# Designing an antibody Fv against ribosomal protein uS15

The target is uS15, a protein of the small ribosomal subunit of Oenococcus oeni. The site is mostly helical, joining two stretches from the N-terminal half with the C-terminal helix and the loop after it.

Target sequence: MALTQEAKNQIIKEYARHNGDTGSVEVQVAVLTADINELNNHMSENKHDFSSQRGLMKKIGHRRNLLRYLRDIDVARYRTLISKLGLRR

Starting Fv: VH: QVQLVESGGGLVQPGGSLRLSCAASGFTISVYKVSWVRQAPGKGLEWVSAIGPFDGPTYYADSVKGRFTISRDNSKNTLYLQMNSLRAEDTAVYYCARLPIGATEFEGSYVWGQGTLVTVSS VL: QSALTQPASVSGSPGQSITISCTGTSSDVVDFDDVSWYQQHPGKAPKLMIYGASKRASGVSNRFSGSKSGNTASLTISGLQAGDEADYYCSSFDFDKDRTVFGTGTKVEIK

Backbone model:
């Protein structure tokens, strides 16, 4: 089940670093987090969909790499992002 | 128009239960971290609980942990606060609020409801 | 219940300037880049006055100004008027506790 375009637009605006930001680490991690949530919901209904299971693992790995990158370059941005998303420090 | 509207307040005896509702309009509630904030008569503002966006965690003030449960129904775009084992000190106006985390350039990031009164009295 | 300390009351005469302080601990709230200020009249919901430390909300008079220095944020009301009599609260996000915190509140009194 995919995010609605309106919800995706709200995510982009909420996590944008400035007007027009669609590609910052914050926006990418937020969209990934929303996608991971939708995939987790799908997986709970369709336990034998191994293709989606592999996709979920790739998204989790990608988010982890982005978060590590952000923490390395700007710990204050990292701190704010994990607090907004409710992720572990 | 971005709006939060609380309901479900009322009079309840100590030890009783109430469920508060907070209906969101103009935005998708599951995209944001949303909080309950309360104010006892003649007292200051006290943060009570929050729920993170998407599948994010729930958060509670120590004074309510174990008695209150925050939840969200995304299909109704509505936040809930289930309040059990109510005490006299839980008497307050309860606000639903979307509050920014960190600095923001936008006043519109602050969204408050009008509040709903909960009175816990014998 | 608050990590942010405010004076209980501040008073001034009509036309004067007053300043309300809001002091955080030496934790993650000490920058106050995100501090907001609310005005609350009796029986009313809080009204956002200042956000982002110094930005005025829509419709808020330029007599209200916000600033920060170190672990203290300040709200200054110049040209004090009777309608400014209210309770004032600061607020910030506490990254250590992972929650919004409010100041203890300040009652502004005219004369």
């Amino acid at each position: 089940m995919a995010l609605t375009q309106e919800a995706k637009n709200q995510i982009i605006k909420e996590y944008a670093r400035h007007n027009g930001d669609t590609g910052s680490v914050e926006v990418q991690v937020a969209v990934l987090t929303a996608d991971i949530n939708e995939l987790n919901n799908h997986m709970s209904e369709n336990k034998h969909d191994f293709s989606s299971q592999r996709g979920l693992m790739k998204k989790i790995g990608h988010r982890r790499n982005l978060l590590r990158y952000l923490r390395d370059i700007d710990v204050a941005r990292y701190r704010t992002l994990i607090s907004k998303l409710g992720l572990r420090r | 128009q971005v709006q939060l509207v609380e309901s479900g307040g009322g009079l309840v005896q100590p030890g009783g239960s109430l469920r508060l509702s907070c209906a969101a309009s103009g935005f998708t509630i599951s995209v944001y971290k949303v909080s309950w904030v309360r104010q006892a008569p003649g007292k200051g503002l006290e943060w009570v609980s929050a729920i993170g966006p998407f599948d994010g965690p729930t958060y509670y003030a120590d004074s309510v942990k174990g008695r209150f449960t925050i939840s969200r129904d995304n299909s109704k775009n509505t936040l809930y606060l289930q309040m059990n084992s109510l005490r006299a000190e839980d008497t307050a106006v309860y606000y639903c609020a979307r509050l920014p985390i960190g600095a923001t350039e936008f006043e519109g990031s602050y969204v408050w409801g009008q509040g709903t009164l909960v009175t816990v009295s014998s | 219940q608050s990590a942010l300390t405010q004076p209980a009351s501040v008073s001034g005469s009509p036309g004067q300037s007053i300043t309300i302080s809001c002091t955080g601990t030496s934790s993650d709230v000490v920058d106050f880049d995100d501090v907001s200020w609310y005005q609350q009249h009796p029986g009313k919901a809080p009204k956002l006055m200042i956000y982002g430390a110094s930005k005025r909300a829509s419709g808020v008079s330029n007599r209200f100004s916000g600033s920060k220095s170190g672990n203290t944020a300040s709200l200054t009301i110049s040209g004090l008027q009777a309608g400014d009599e209210a309770d004032y609260y600061c607020s910030s996000f506490d990254f250590d506790k992972d929650r919004t915190v409010f100041g203890t509140g300040t009652k502004v009194e005219i004369k």

Binder residues carry H: or L: for the heavy or light chain, numbered sequentially along each chain; unprefixed residues are the target's. All structures and binding effects here come from calculation, not experiment.

At the start, CDR-H1 lies against Gln10, Ile11 and Glu14, while H:Phe54 in CDR-H2 covers Ile11, Thr33, Ala34 and Asn37. CDR-H3 and CDR-L3 share the C-terminal helix, between Arg79 and Lys84.

## The CDR-H2 tip and surrounding loops

The first design changes H:Phe54 to Leu and H:Phe106 to Arg, and predicted affinity is higher. Leucine keeps Thr33 and Ala34 but gives up Ile11 and Asn37. Position 106, which only grazed Asn19, now makes a salt bridge with Glu14 and a hydrogen bond to the Lys13 backbone. These polar gains may outweigh the lost packing, though neither mutation is tested alone. Both carry forward.

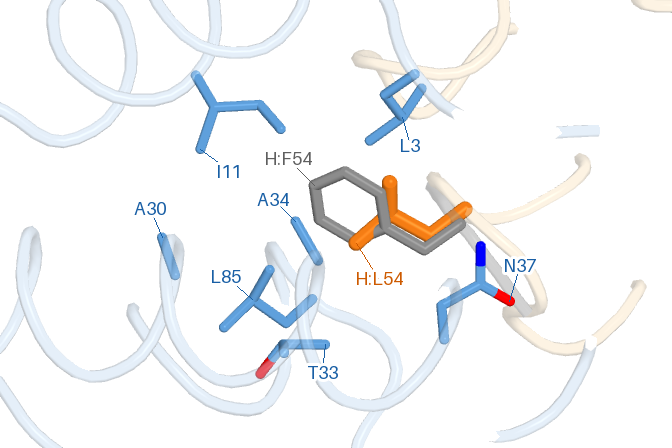
H:Phe54 (gray) to Leu (orange), with target residues including Ile11, Thr33, Ala34 and Asn37 in blue. Here and below, any dashes link polar atoms that lie close in one sampled model; the text goes by what most predictions agree on, which may be fewer bonds.

Combining H:Leu54 to Tyr with H:Ile101 to Pro is strongly disfavored against the best design so far. Tyrosine adds Asn37 and proline still meets Ser83 and Lys84, so the local contacts do not explain the drop. Elsewhere, H:Thr28 loses a hydrogen bond to Gln10 and H:Val31 leaves Ala7 and Gln10, suggesting a disturbance that reaches CDR-H1.

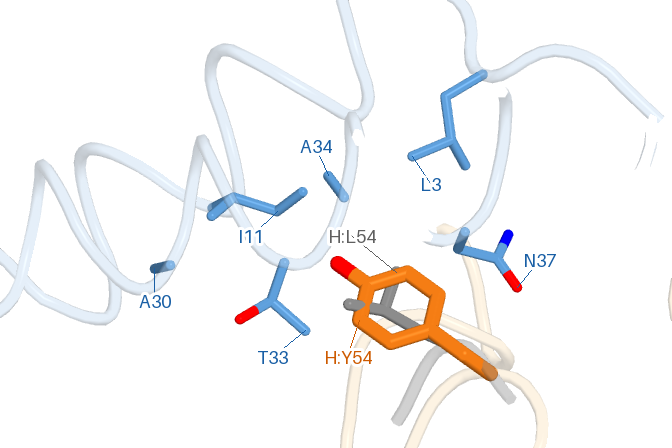
H:Leu54 to Tyr, beside Ile11, Thr33, Ala34 and Asn37.

With H:Thr28 to Ile, H:Leu54 to Phe and H:Pro57 to Thr, the modelled interface improves. Isoleucine trades threonine's side-chain hydrogen bond for broader packing across Glu6, Ala7 and Gln10, keeping its backbone bond to Gln10. The restored phenylalanine recovers Ile11 and Asn37 and reaches Leu85, a sensible match for a largely nonpolar patch. H:Thr57 bonds to the Gly86 backbone, where proline, with no hydrogen to donate, only rested. H:Tyr32 also gains a hydrogen bond to Gln10. All three mutations stay.

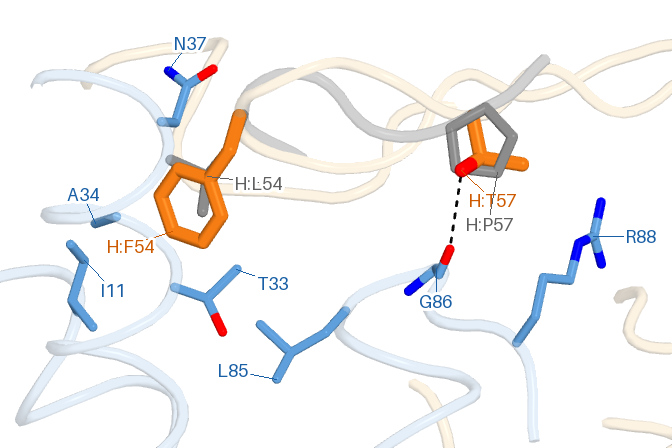
H:Leu54 to Phe and H:Pro57 to Thr, with Ile11, Thr33, Ala34, Asn37, Leu85 and Gly86.

Next come H:Pro53 to Tyr and L:Phe95 to Tyr, giving much lower predicted affinity. Proline sat against Lys84 and Leu85, whereas H:Tyr53 extends to Ile11, Tyr15, Thr33 and Ala34 and bonds to the Ala30 backbone. Meanwhile H:Phe54 loses Thr33 and Leu85, so the neighboring rings probably compete for one patch. L:Tyr95 also drops Thr80. New contacts need weighing against those they displace.

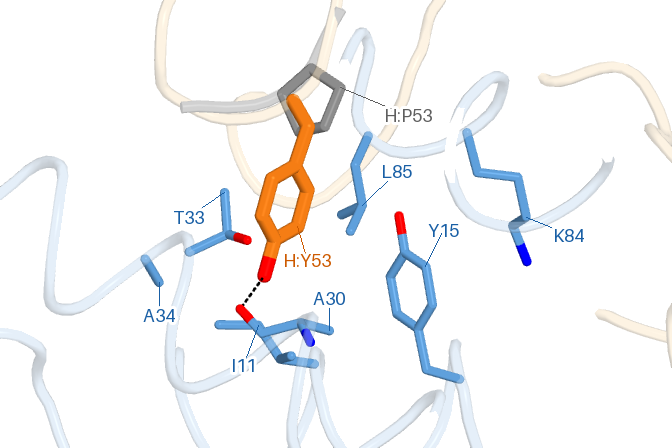
H:Pro53 to Tyr, among Ile11, Tyr15, Ala30, Thr33, Ala34, Lys84 and Leu85.

## CDR-H1, CDR-H3 and their neighbors

The modelled interface deteriorates sharply on changing H:Phe27 to Ser and H:Ile101 to Ala. Serine loses only a marginal touch on Gln10, and alanine retains Ser83 and Lys84, even bonding to Ser83 through its backbone. However, H:Ile28, H:Val31 and H:Tyr32 all lose interactions with Gln10. One possibility is that H:Phe27 supports the shape of CDR-H1.

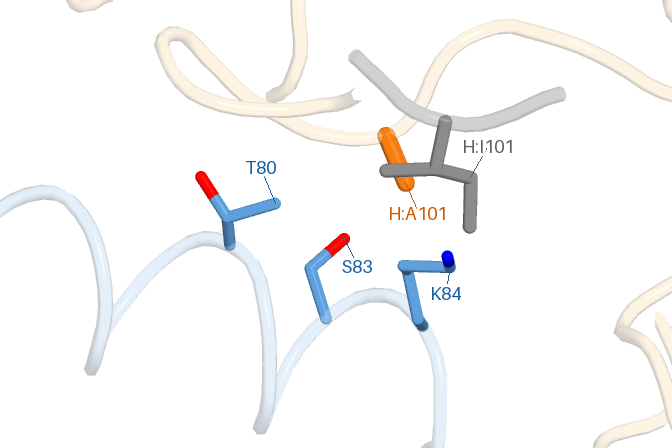
H:Ile101 to Ala, next to Thr80, Ser83 and Lys84.

A design with H:Ile28 to Lys, H:Ser109 to Lys and L:Phe93 to Ile is heavily disfavored by the calculation. Although Glu6 and Glu14 lie near the old side chains, neither lysine forms a salt bridge: H:Lys28 retains only packing on Gln10, and H:Lys109 finds no lasting partner. The smaller L:Ile93 scarcely reaches Ser83, and H:Val31 loses Gln10 and Ile11. A new bridge from H:Arg98 to Glu14 apparently cannot compensate.

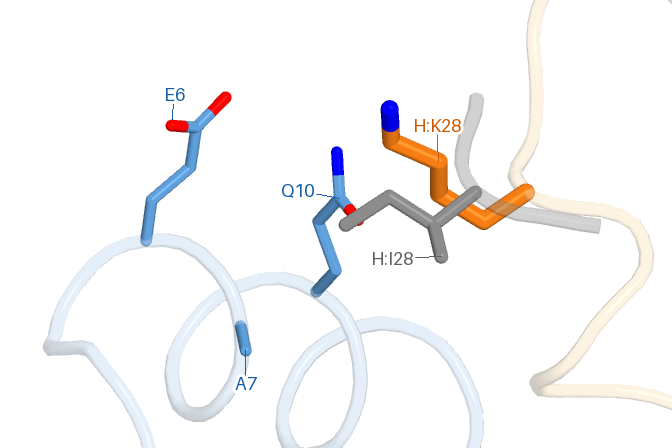
H:Ile28 to Lys, facing Glu6, Ala7 and Gln10.

Changing H:Pro53 to Gln, H:Phe54 to Glu and H:Thr57 to Asn leaves predicted affinity far lower. Asparagine preserves the bond to Gly86, but glutamine loses Lys84, and glutamate abandons the whole phenylalanine patch apart from a brush with Asn37. Burying a carboxylate against nonpolar groups is costly, making position 54 the likeliest contributor.

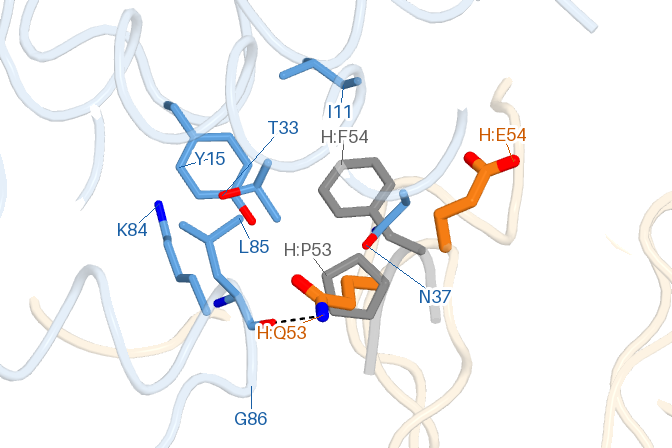
H:Phe54 to Glu and H:Pro53 to Gln, with Ile11, Thr33, Asn37, Lys84 and Leu85.

## Along the C-terminal helix and loop

H:Tyr59 to Glu together with L:Phe95 to Gln is disfavored by the calculation. Position 59 loses only faint contacts with Ser83 and Gly86. The larger change is at L:95, where the ring lay across Arg79, Thr80 and Ser83, while glutamine merely skims Arg79, Thr80 and Arg89. A flat aromatic face seems to suit this helix better than a flexible amide.

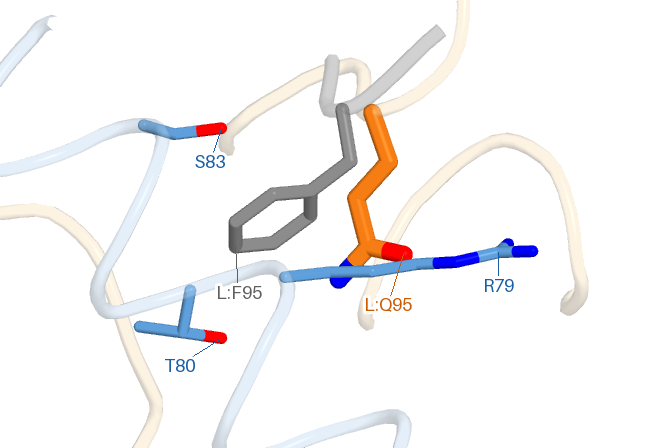
L:Phe95 to Gln, alongside Arg79, Thr80 and Ser83.

Swapping H:Tyr32 to Phe and L:Phe95 to Tyr leaves predicted affinity about unchanged. Without its hydroxyl, H:32 loses Gln10 but keeps Glu14. L:Tyr95 preserves the ring's packing and adds a hydrogen bond to Thr80. The effects may cancel or both be small, and neither mutation is kept. This tolerance points toward H:Tyr53 as the main problem in the earlier double-tyrosine design.

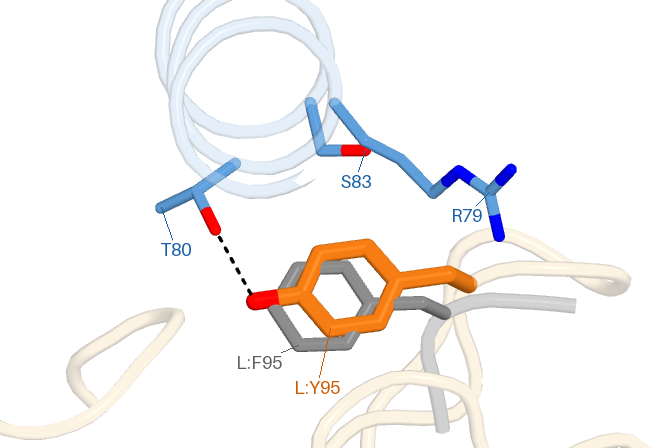
L:Phe95 to Tyr, with Arg79, Thr80 and Ser83.

After H:Ile28 to Leu, H:Tyr32 to Ile and H:Pro53 to Ile, the modelled interface deteriorates greatly. H:Leu28 loses Glu6, H:Ile32 loses Gln10, and H:Ile53 hardly reaches Lys84 and Leu85. H:Phe54 also leaves Ile11, and H:Thr57 no longer bonds to Gly86. Proline's rigid backbone may help position these neighbors.

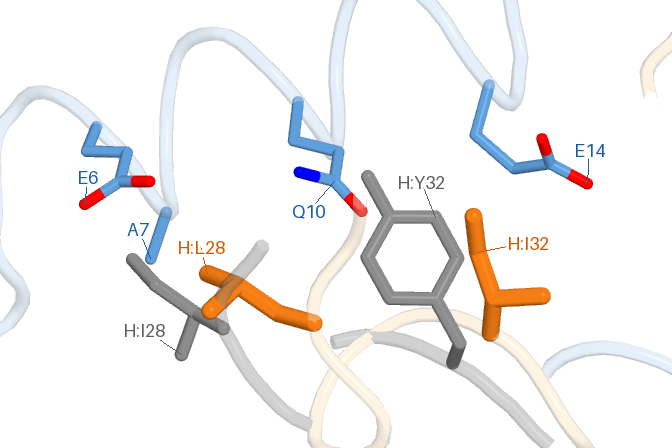
H:Ile28 to Leu and H:Tyr32 to Ile, opposite Glu6, Ala7, Gln10 and Glu14.

Pairing H:Lys33 to Arg with H:Asp55 to His is favored by the calculation. Position 33 only grazes Ser83 with either side chain. Aspartate by now has little contact with Asn37, whereas histidine hydrogen-bonds to the backbone of Leu85 and Gly86, and H:Thr57 settles against Gly86. Unlike a carboxylate, histidine can donate to backbone carbonyls, a plausible but unisolated source of the gain. Both mutations enter the best design so far.

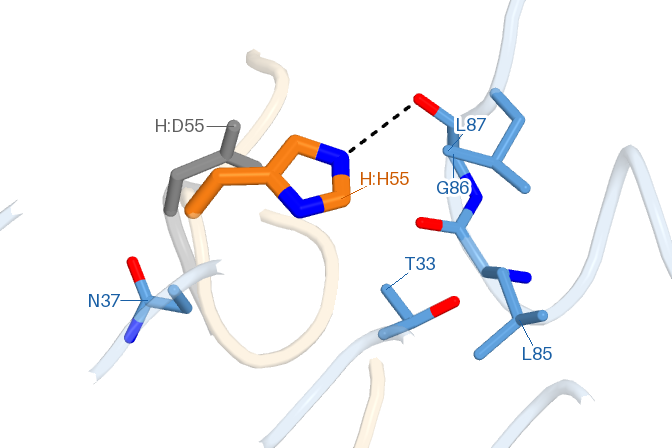
H:Asp55 to His, near Asn37, Leu85, Gly86 and Leu87.

## The N-terminal helix and contacts across the site

With H:Ile28 to Thr and L:Asp31 to Arg, predicted affinity is much lower. The binder shifts on the target, taking H:Thr28 out of steady contact. L:Asp31 had a salt bridge with Arg79, while its replacement only brushes Arg17 and Asn19. H:Ile101, H:Arg106 and L:Phe95 lose contacts too. Since threonine engaged Gln10 in earlier designs, the charge reversal opposite Arg79 is the stronger suspect.

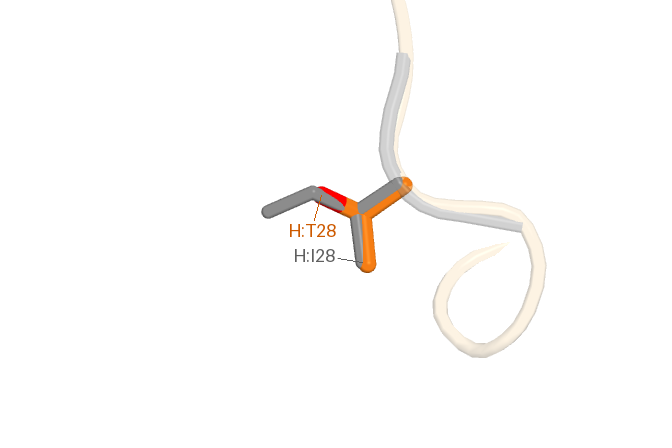
H:Ile28 to Thr, with the previous binder superimposed on the new pose.

The design carrying H:Ile28 to Leu, H:Tyr32 to His and H:His55 to Ile is disfavored. Leucine reproduces isoleucine's contacts, but H:His32 keeps only Glu14, losing Gln10. H:Ile55, whose side chain cannot hydrogen-bond, gives up Leu85 and Gly86 for slight contact with Asn37. The lost polar bonds offer the simplest explanation.

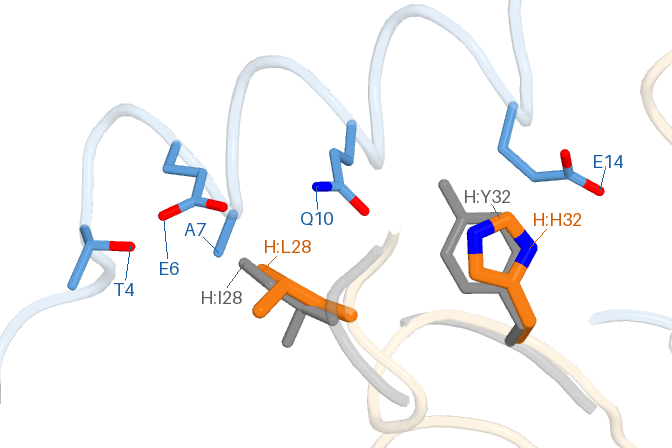
H:Ile28 to Leu and H:Tyr32 to His, with Glu6, Ala7, Gln10 and Glu14.

Changing H:Val31 to Ile, H:His55 to Asp and H:Thr57 to Pro makes the modelled interface deteriorate. H:Ile31 keeps Ile11 and exchanges Gln10 for Ala7. The reversions in CDR-H2 remove the bonds to the Leu85 and Gly86 backbone, although proline still rests on Gly86. This again suggests that the target's loop rewards hydrogen-bond donors.

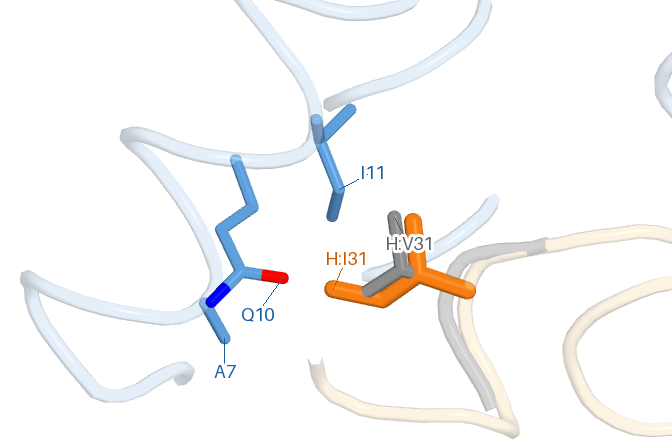
H:Val31 to Ile, beside Ala7, Gln10 and Ile11.

For H:Ile28 to Leu, H:Ile101 to Val and H:Arg106 to Ser, predicted affinity is essentially level, and the mutations are not retained. Leucine and valine preserve their predecessors' contacts, while serine loses both Lys13 and the Glu14 salt bridge. Arginine also placed its positive charge near Lys13, so repulsion may offset some of that bridge's value.

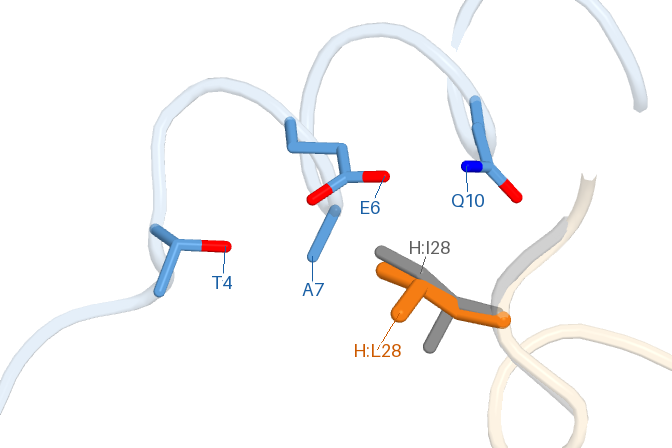
H:Ile28 to Leu, against Thr4, Glu6, Ala7 and Gln10.

## What uS15 wants from a binder

The best design overall carries H:Thr28 to Ile, H:Lys33 to Arg, H:Asp55 to His, H:Pro57 to Thr and H:Phe106 to Arg. Its interface is confidently modelled, and its predicted affinity is far higher than the start's.

Final Fv: VH: QVQLVESGGGLVQPGGSLRLSCAASGFIISVYRVSWVRQAPGKGLEWVSAIGPFHGTTYYADSVKGRFTISRDNSKNTLYLQMNSLRAEDTAVYYCARLPIGATEREGSYVWGQGTLVTVSS VL: QSALTQPASVSGSPGQSITISCTGTSSDVVDFDDVSWYQQHPGKAPKLMIYGASKRASGVSNRFSGSKSGNTASLTISGLQAGDEADYYCSSFDFDKDRTVFGTGTKVEIK

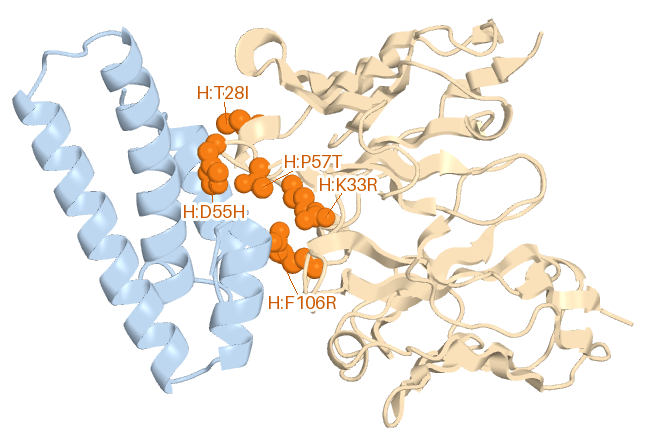
The final complex, with the target pale blue, the binder pale orange and side chains that differ from the start as orange spheres.

Because mutations come in groups, individual preferences are inferences. On the N-terminal helix, the predictions favor a branched nonpolar side chain at H:28, with H:Val31 and H:Tyr32 around Gln10. In CDR-H2 they favor compact H:Pro53, phenylalanine at H:54 over the Ile11, Ala34 and Leu85 patch, and donors at H:55 and H:57 for the backbone around Gly86. Along the C-terminal helix they favor isoleucine or valine at H:101, aromatic rings at L:93 and L:95, and an acid at L:31 facing Arg79. H:Arg106 pairs with Glu14 but appears replaceable.

The calculation disfavors designs that crowd H:53, put charge at H:28 or H:54, reverse the charge at L:31, strip the CDR-L3 rings, or remove the donors facing Leu85 and Gly86.